# Review of a nanobody against a SAV-6107-like HEPN domain

The binder covered a helical surface of a SAV-6107-like HEPN domain-containing protein from unclassified Candidatus Rokubacteria. Acidic side chains dominated this patch, mixed with basic, polar and a few hydrophobic ones.

Target sequence, possibly one domain of the protein: MRDRLRVVDRSLKDATVTAISDDLRFQTAYEAALQLATIVLAAAGYRSTAQRGHHWVAFEALAEILGPDHREVADYLQQAKDKRHRSHYDAVGEIAESEVKELVVEVRKLKSTVLGWLRQRYPRLAP

Starting nanobody (VHH), 113 residues: EVQLVESGGGVVQPGGSLRLSCVASRIDFSEDGFAWYRQTPGNQRDWLATIRVGGYTNYADSVKGRFTVSRDNAKNTVYLQMNSLRPEDTALYYCRDKLDDYWGQGTLVTVSS

In silico complex, binder last:
Amino acid sequence: MRDRLRVVDRSLKDATVTAISDDLRFQTAYEAALQLATIVLAAAGYRSTAQRGHHWVAFEALAEILGPDHREVADYLQQAKDKRHRSHYDAVGEIAESEVKELVVEVRKLKSTVLGWLRQRYPRLAP
Amino acid sequence: EVQLVESGGGVVQPGGSLRLSCVASRIDFSEDGFAWYRQTPGNQRDWLATIRVGGYTNYADSVKGRFTVSRDNAKNTVYLQMNSLRPEDTALYYCRDKLDDYWGQGTLVTVSS
Repeated sequence: MRDRLRVVDRSLKDATVTAISDDLRFQTAYEAALQLATIVLAAAGYRSTAQRGHHWVAFEALAEILGPDHREVADYLQQAKDKRHRSHYDAVGEIAESEVKELVVEVRKLKSTVLGWLRQRYPRLAP
Repeated sequence: EVQLVESGGGVVQPGGSLRLSCVASRIDFSEDGFAWYRQTPGNQRDWLATIRVGGYTNYADSVKGRFTVSRDNAKNTVYLQMNSLRPEDTALYYCRDKLDDYWGQGTLVTVSS
């Protein structure tokens, strides 16, 4: 749990480093989002799998476990997953800095939500 | 500090249409995303639609196919086109920015015969 939160904090910090490409910054922020979704799955008693589509499963489960008020951000993270995939294979590099900023802000909010949820629902797991 | 001002609300018959506007100031509008919410008395604000920086849009199931969110970066304005309006769409409508989570004051939409 705390090791995953350290990765989230490091990834969010790294995503603000302007010396690297916006595509890499986006990928780094995206991985923080995936770690947060994985924390929610693990705390709720689900096992992480290495199977295909596990990123999709993690973000879909995020809304189901945290509740319907989080459906919008879960769907946004599914869109971010697809954009990350296209950037990797298309070679066009169409991730704008404003999209990196948007994702970083959303992941920071998600972190606050996940920490609050852990404190309320699973206090022994909260840092 | 961000300021968001909604307008375009009014009284309309069922089946009618309205277009709401949200004008934003003191903001890097093109670098922000926006969402529309509505609220009836005694209830929490319900999310309706979001438009993101890169053009991604998403809608609540209750309005999908009837409402369309759009933006005009040149006018610092977000729109909500509401078609096929129903009496249950009667509410106070708010816009909210995604970066700093500021709210507007709201604009009232009343759908009645």

All structures and binding outcomes here came from computation, not from experiment. Numbering is sequential along each chain and follows no antibody scheme. Substitutions always refer to the binder, and the residues they touch belong to the target. Each variant was built on and compared with the baseline, the best design up to that point.

Variant 1. R52V and Y56H changed CDR2. Arg52 had formed salt bridges with the target's Glu72, Glu102 and Glu106 and lain against Tyr76, while Tyr56 had hydrogen-bonded to the Asp75 backbone and rested on Tyr76 and Gln79. The modelled interface deteriorated sharply, and the binder could not be placed reliably. Valine probably lacked the reach to span this site, although the histidine may also have contributed.

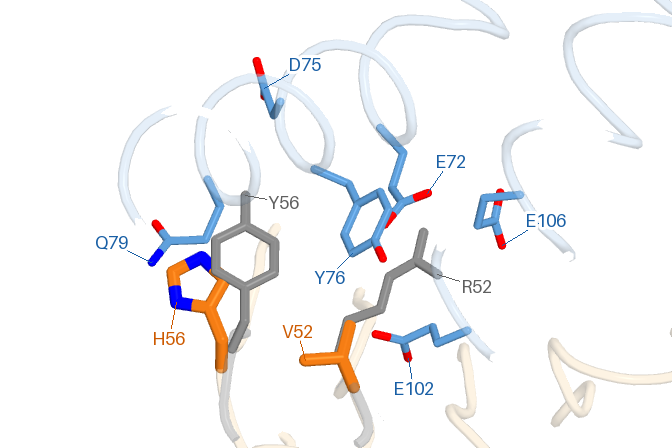
R52V and Y56H overlaid on the earlier pose near Glu72, Tyr76, Gln79 and Glu102, with old side chains gray, new ones orange and target residues blue. Each close-up shows one of several predicted models, with close polar atoms joined by dashes; the text follows the consensus of the predictions, so the two can differ.

Variant 2. K98E and L99I altered CDR3, where Lys98 had paired with the target's Glu72 and made a backbone hydrogen bond to Lys109, and Leu99 had leaned on Lys101 and Val105. A large deterioration followed, leaving no dependable pose. Repulsion between the new glutamate and the acidic patch was a plausible cause, though it was not separated from the effect of isoleucine.

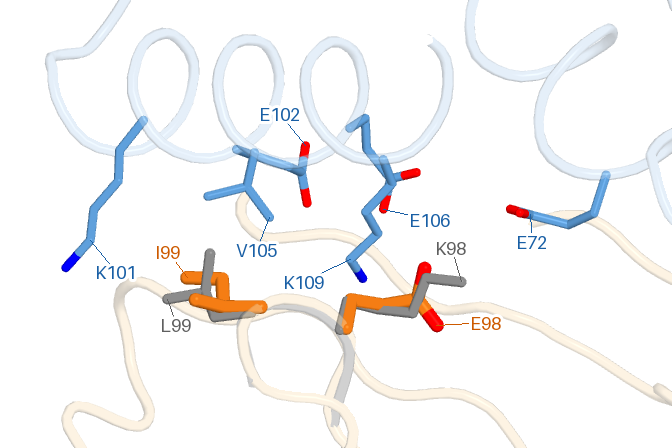
K98E and L99I overlaid on the earlier pose near the target's Glu72, Val105 and Lys109.

Variant 3. E31T replaced a CDR1 glutamate that had touched the target's Ser98 and paired with Lys101, and G54L replaced a CDR2 glycine that had grazed Glu99. The modelled interface deteriorated greatly, and its geometry became uncertain. Either losing the charge or crowding the loop with leucine could have been responsible.

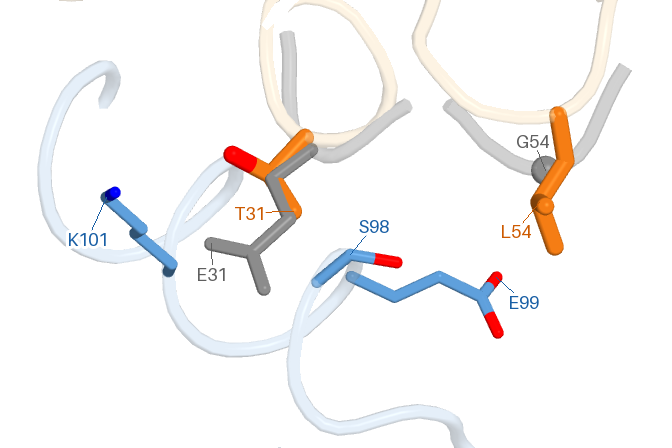
E31T and G54L beside the target's Ser98, Glu99 and Lys101.

Variant 4. E31D and G54S revisited the same positions, facing the target's Ser98 and Lys101, and Glu99, respectively. The modelled interface improved, and this became the baseline. Asp31 kept the Ser98 contact without the salt bridge, and Ser54 brushed Lys83 and Glu99. Elsewhere, the binder's Val53 reached Glu99 and its Lys98 gained a salt bridge with Glu106. The small side chains may have let the loops settle closer.

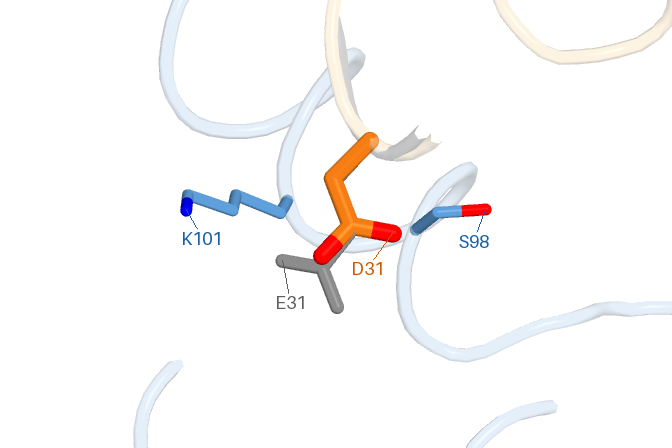
E31D beside the target's Ser98 and Lys101.

Variant 5. D31T and G33K changed CDR1, where Asp31 had rested on the target's Ser98 and Gly33 had just reached Glu102. The deterioration was severe, with no credible placement of the binder. Lysine might have complemented the nearby acids but perhaps had no room. Threonine at 31, shared with variant 3, was equally suspect.

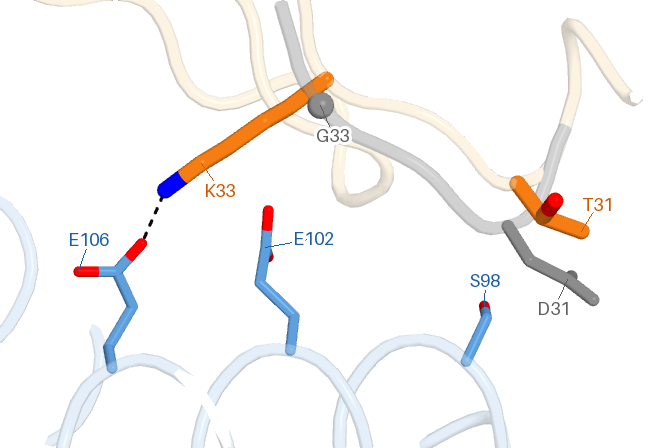
D31T and G33K near the target's Ser98, Glu102 and Glu106.

Variant 6. T50L replaced a threonine lying against the target's Glu72, and R52E reversed the charge that had engaged Glu72, Glu102 and Glu106. The modelled interface deteriorated heavily and no trustworthy pose emerged. A carboxylate among these acids was probably repelled, and leucine offered Glu72 no polar partner.

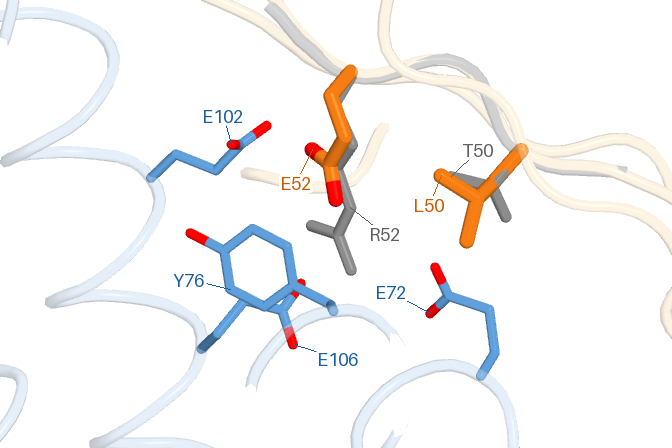
T50L and R52E overlaid on the earlier pose near the target's Glu72, Tyr76, Glu102 and Glu106.

Variant 7. D32Y changed a CDR1 aspartate with no lasting target contact, and L99G removed the side chain that had leaned on Lys101 and Val105. Together they improved the modelled interface and were carried forward. Tyr32 only skimmed the target's Glu102, and Gly99 skimmed Val105 and Lys109. The binder's Asp31 gained a salt bridge with Lys101, and Gly33 a backbone hydrogen bond to Glu102. Its Lys98, however, lost the Glu106 pairing and sat near the like-charged Lys109. Removing a negative charge near the acidic surface may have helped.

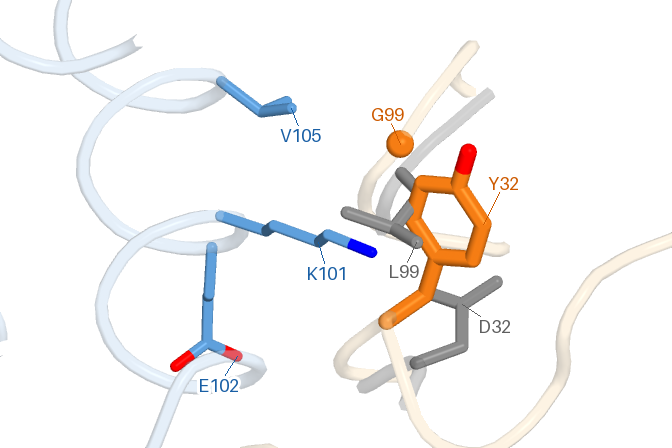
D32Y and L99G near the target's Lys101, Glu102 and Val105.

Variant 8. S30I, T50Y and R52A were combined. Ser30 had lightly touched the target's Ser98, Thr50 had met Glu72, and Arg52 had spanned Tyr76 and the glutamate cluster. The modelled interface deteriorated so far that the pose was unreliable. Alanine probably left the centre unfilled, while tyrosine may have crowded Glu72.

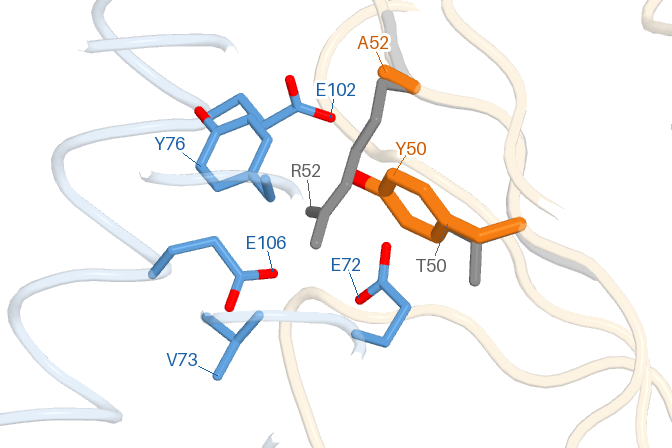
T50Y and R52A overlaid on the earlier pose near the target's Glu72, Tyr76, Glu102 and Glu106.

Variant 9. Y32K replaced the tyrosine skimming the target's Glu102, and N58Y replaced a CDR2 asparagine hydrogen-bonded to Asp75. The result was a deterioration. Lys32 made only a faint contact with Glu102, Tyr58 lay across Asp75, Tyr76 and Gln79, and the binder's Gly33 lost its backbone bond. The broader aromatic contact apparently did not make up for the lost hydrogen bonds.

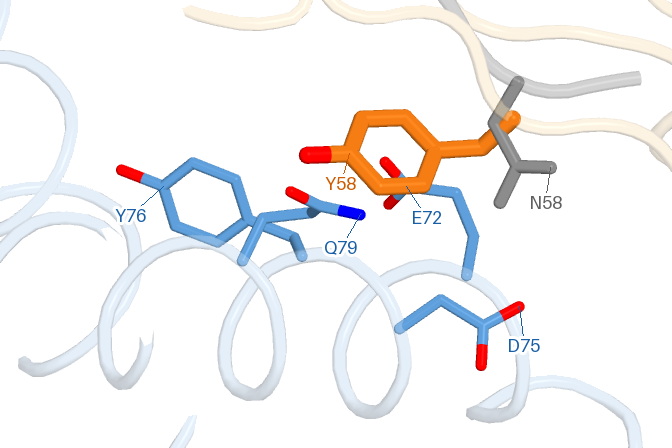
N58Y beside the target's Glu72, Asp75, Tyr76 and Gln79.

Variant 10. V53R and K98L came next. Val53 had nestled against the target's Ser98, Glu99 and Glu102, with a backbone hydrogen bond to the last, and Lys98 had engaged Glu72 and Lys109. The modelled interface deteriorated drastically, without a convincing pose. Arginine may have been too large for the valine's place, and leucine could not pair with Glu72.

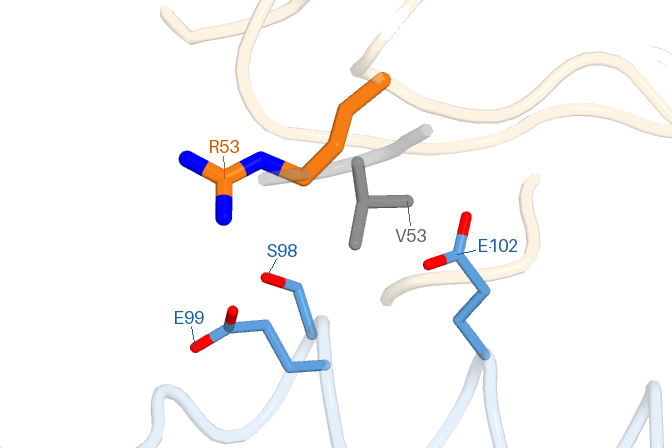
V53R near the target's Ser98, Glu99 and Glu102.

Variant 11. D31S and D101T replaced aspartates that had formed salt bridges with the target's Lys101 and Lys109, respectively. This pair caused the modelled interface to deteriorate. Ser31 only grazed Ser98 and Lys101, Thr101 made no persistent contact, and the binder's Ser54 came away from Glu99. The binder's Asp100 took over the pairing with Lys109, which may have limited the damage.

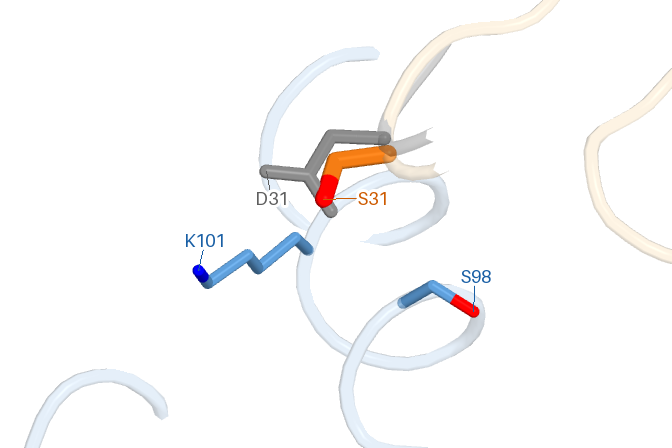
D31S beside the target's Ser98 and Lys101.

Variant 12. R52W, G99L and D100E were made together. Arg52 had bridged the target's glutamates beside Tyr76, Gly99 had skimmed Val105 and Lys109, and Asp100 had lacked a stable partner. An improvement in the modelled interface made this the baseline. Trp52 lay against Glu72, Tyr76, Glu102 and Glu106, the restored Leu99 met Val105, and Glu100 remained unengaged. The binder's Trp47 and Thr50 gained hydrogen bonds to Glu72. Its Asp31 exchanged the Lys101 salt bridge for contact with Ser98, Gly33 lost its backbone bond, and Val53 left Glu99. A positive charge at 52 was therefore dispensable in the model. The broad indole plausibly filled the site well, but its contribution was not isolated.

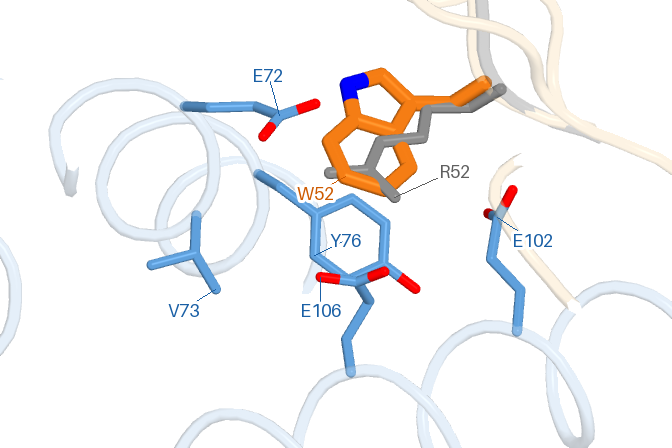
R52W among the target's Glu72, Tyr76, Glu102 and Glu106.

Variant 13. W52M replaced that central tryptophan, Y56T a tyrosine resting on the target's Asp75 and Gln79, and K98Y a lysine now paired with both Glu72 and Glu106. The modelled interface deteriorated steeply, leaving the binder's position unresolved. The likely cost was the simultaneous loss of aromatic packing in CDR2 and charge pairing in CDR3.

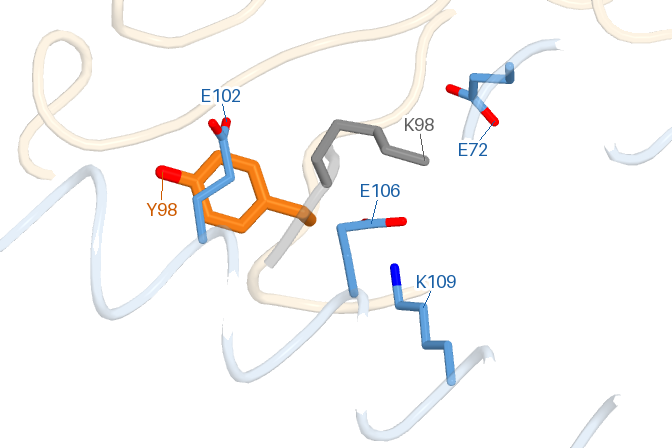
K98Y overlaid on the earlier pose near the target's Glu72, Glu102, Glu106 and Lys109.

Variant 14. W52F and Y56W exchanged aromatics for other aromatics, at the position facing the target's Tyr76 and glutamates and the one facing Asp75 and Gln79. The deterioration was again large, and no pose could be trusted. Aromatic character alone did not suffice: phenylalanine may have underfilled its site, or tryptophan overfilled the other.

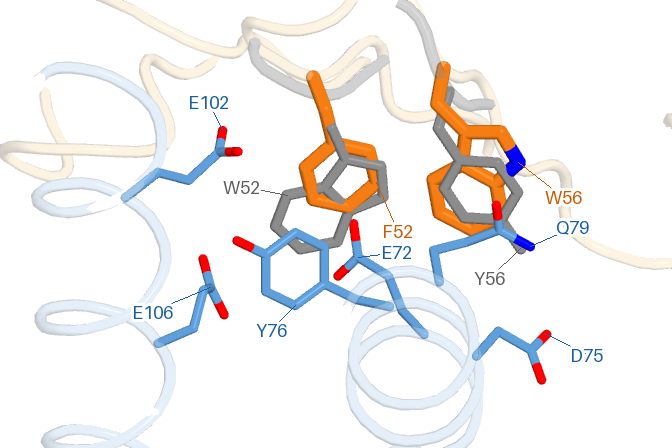
W52F and Y56W near the target's Glu72, Asp75, Tyr76, Gln79 and Glu102.

Variant 15. Y56E and N58Y changed residues that had both touched the target's Asp75. Tyr56 had also met Gln79, and Asn58 had hydrogen-bonded to the Glu72 backbone. The modelled interface deteriorated markedly. Glu56 touched Gln79 and formed a salt bridge with Lys83, Tyr58 rested on Asp75 and Gln79, and the binder's Lys98 lost its Glu106 pairing. The new salt bridge seemingly could not offset the missing ring at 56 and the lost polar contacts.

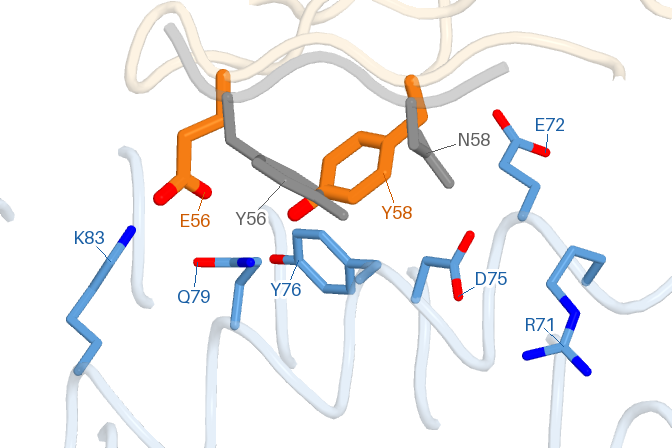
Y56E and N58Y near the target's Glu72, Asp75, Gln79 and Lys83.

Variant 16. Y56S and N58K altered the same pair beside the target's Glu72, Asp75 and Gln79, while D101Q neutralised the partner of Lys109. A severe deterioration left the model without a settled pose. Weakening both flanks of the interface together was a likely explanation.

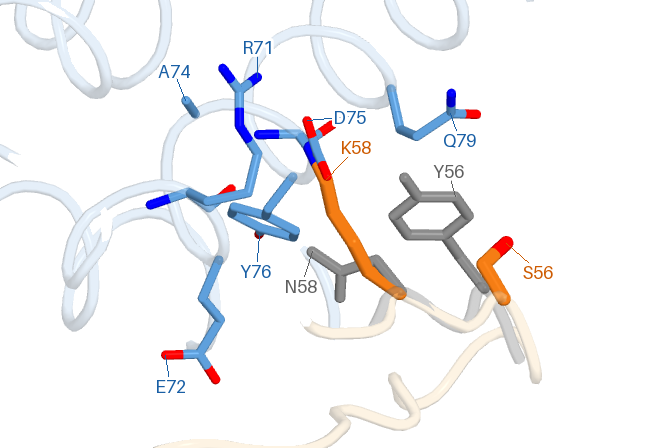
Y56S and N58K overlaid on the earlier pose near the target's Glu72, Asp75, Tyr76 and Gln79.

Variant 17. A35L enlarged an alanine that had just reached the target's Glu72, and Y56F removed the hydroxyl from the ring on Asp75 and Gln79. The modelled interface deteriorated substantially. Leu35 still only brushed Glu72, while Phe56 kept the old contacts and added Tyr76. The binder's Ser54 and Asn58 gained packing, but its Trp47 lost the hydrogen bond to Glu72, Asp101 the salt bridge with Lys109, and Asp31 the Ser98 contact. Leucine may have shifted the binder, though the local contacts did not explain so large a decline.

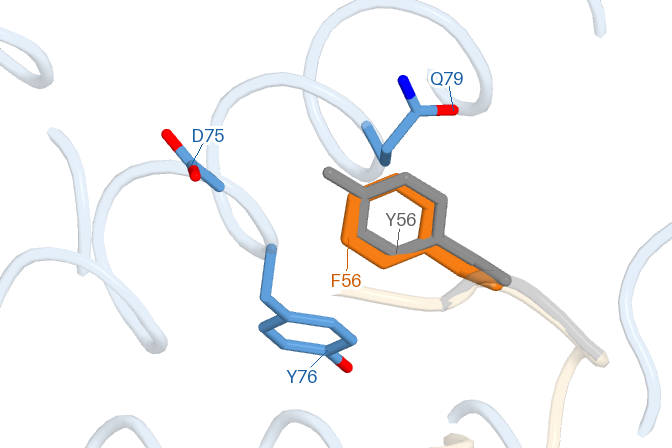
Y56F beside the target's Asp75, Tyr76 and Gln79.

Variant 18. A35N, V53Q and N58Y replaced the alanine near the target's Glu72, the valine against Ser98 and Glu102, and the asparagine engaging Glu72 and Asp75. The modelled interface deteriorated strongly, with no reliable placement. All the new side chains were larger, so crowding was possible, but none could be singled out.

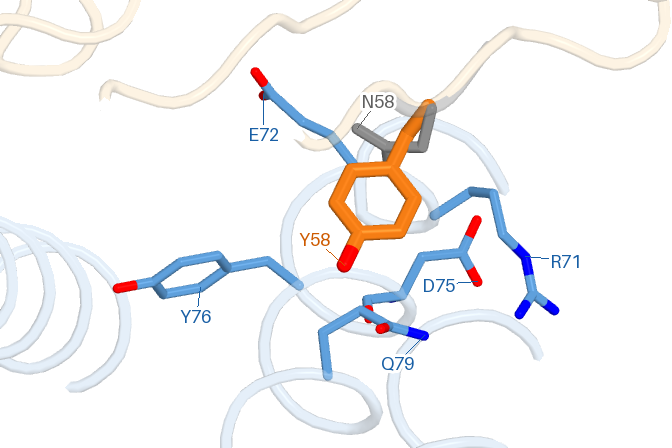
N58Y overlaid on the earlier pose near the target's Arg71, Glu72, Asp75 and Gln79.

Variant 12 was the best design overall, with a confidently predicted interface that was greatly improved over the start. It carried E31D, D32Y, R52W, G54S and D100E, with position 99 back at leucine.

Final sequence: EVQLVESGGGVVQPGGSLRLSCVASRIDFSDYGFAWYRQTPGNQRDWLATIWVSGYTNYADSVKGRFTVSRDNAKNTVYLQMNSLRPEDTALYYCRDKLEDYWGQGTLVTVSS

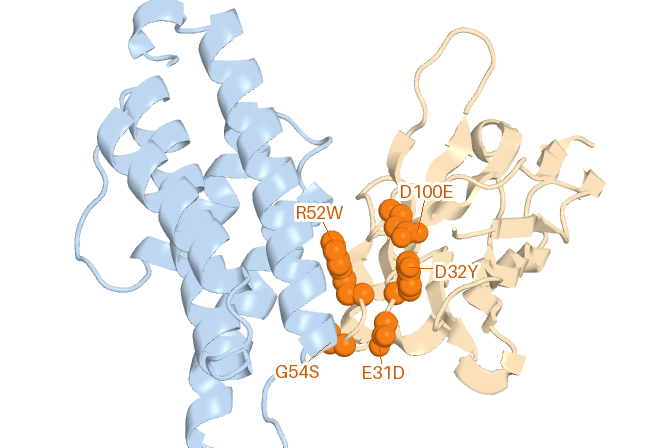
The final complex, with the target pale blue, the binder pale orange and side chains that differ from the start as orange spheres.

The predictions favored a large side chain at binder position 52, across the target's Glu72, Tyr76, Glu102 and Glu106. Arginine served, and tryptophan appeared in the best design. They also favored polar partners around Glu72: hydrogen bonds from the binder's Trp47, Thr50 and Asn58, and a positive charge from Lys98, which also reached Glu106. On the flanks, they favored a compact Val53 with its backbone bonded to the target's Glu102, Tyr56 over Asp75 and Gln79, and acids at 31 and 101 near the target's lysines. Position 99 accepted either leucine or glycine near the target's Val105.

The predictions disfavored variants with a smaller or acidic residue at 52, any tested replacement of Tyr56, Asn58 or Lys98, or added bulk at 33, 35, 50 or 53. Since every variant combined substitutions, these were patterns across combinations, and no single change was shown to be responsible.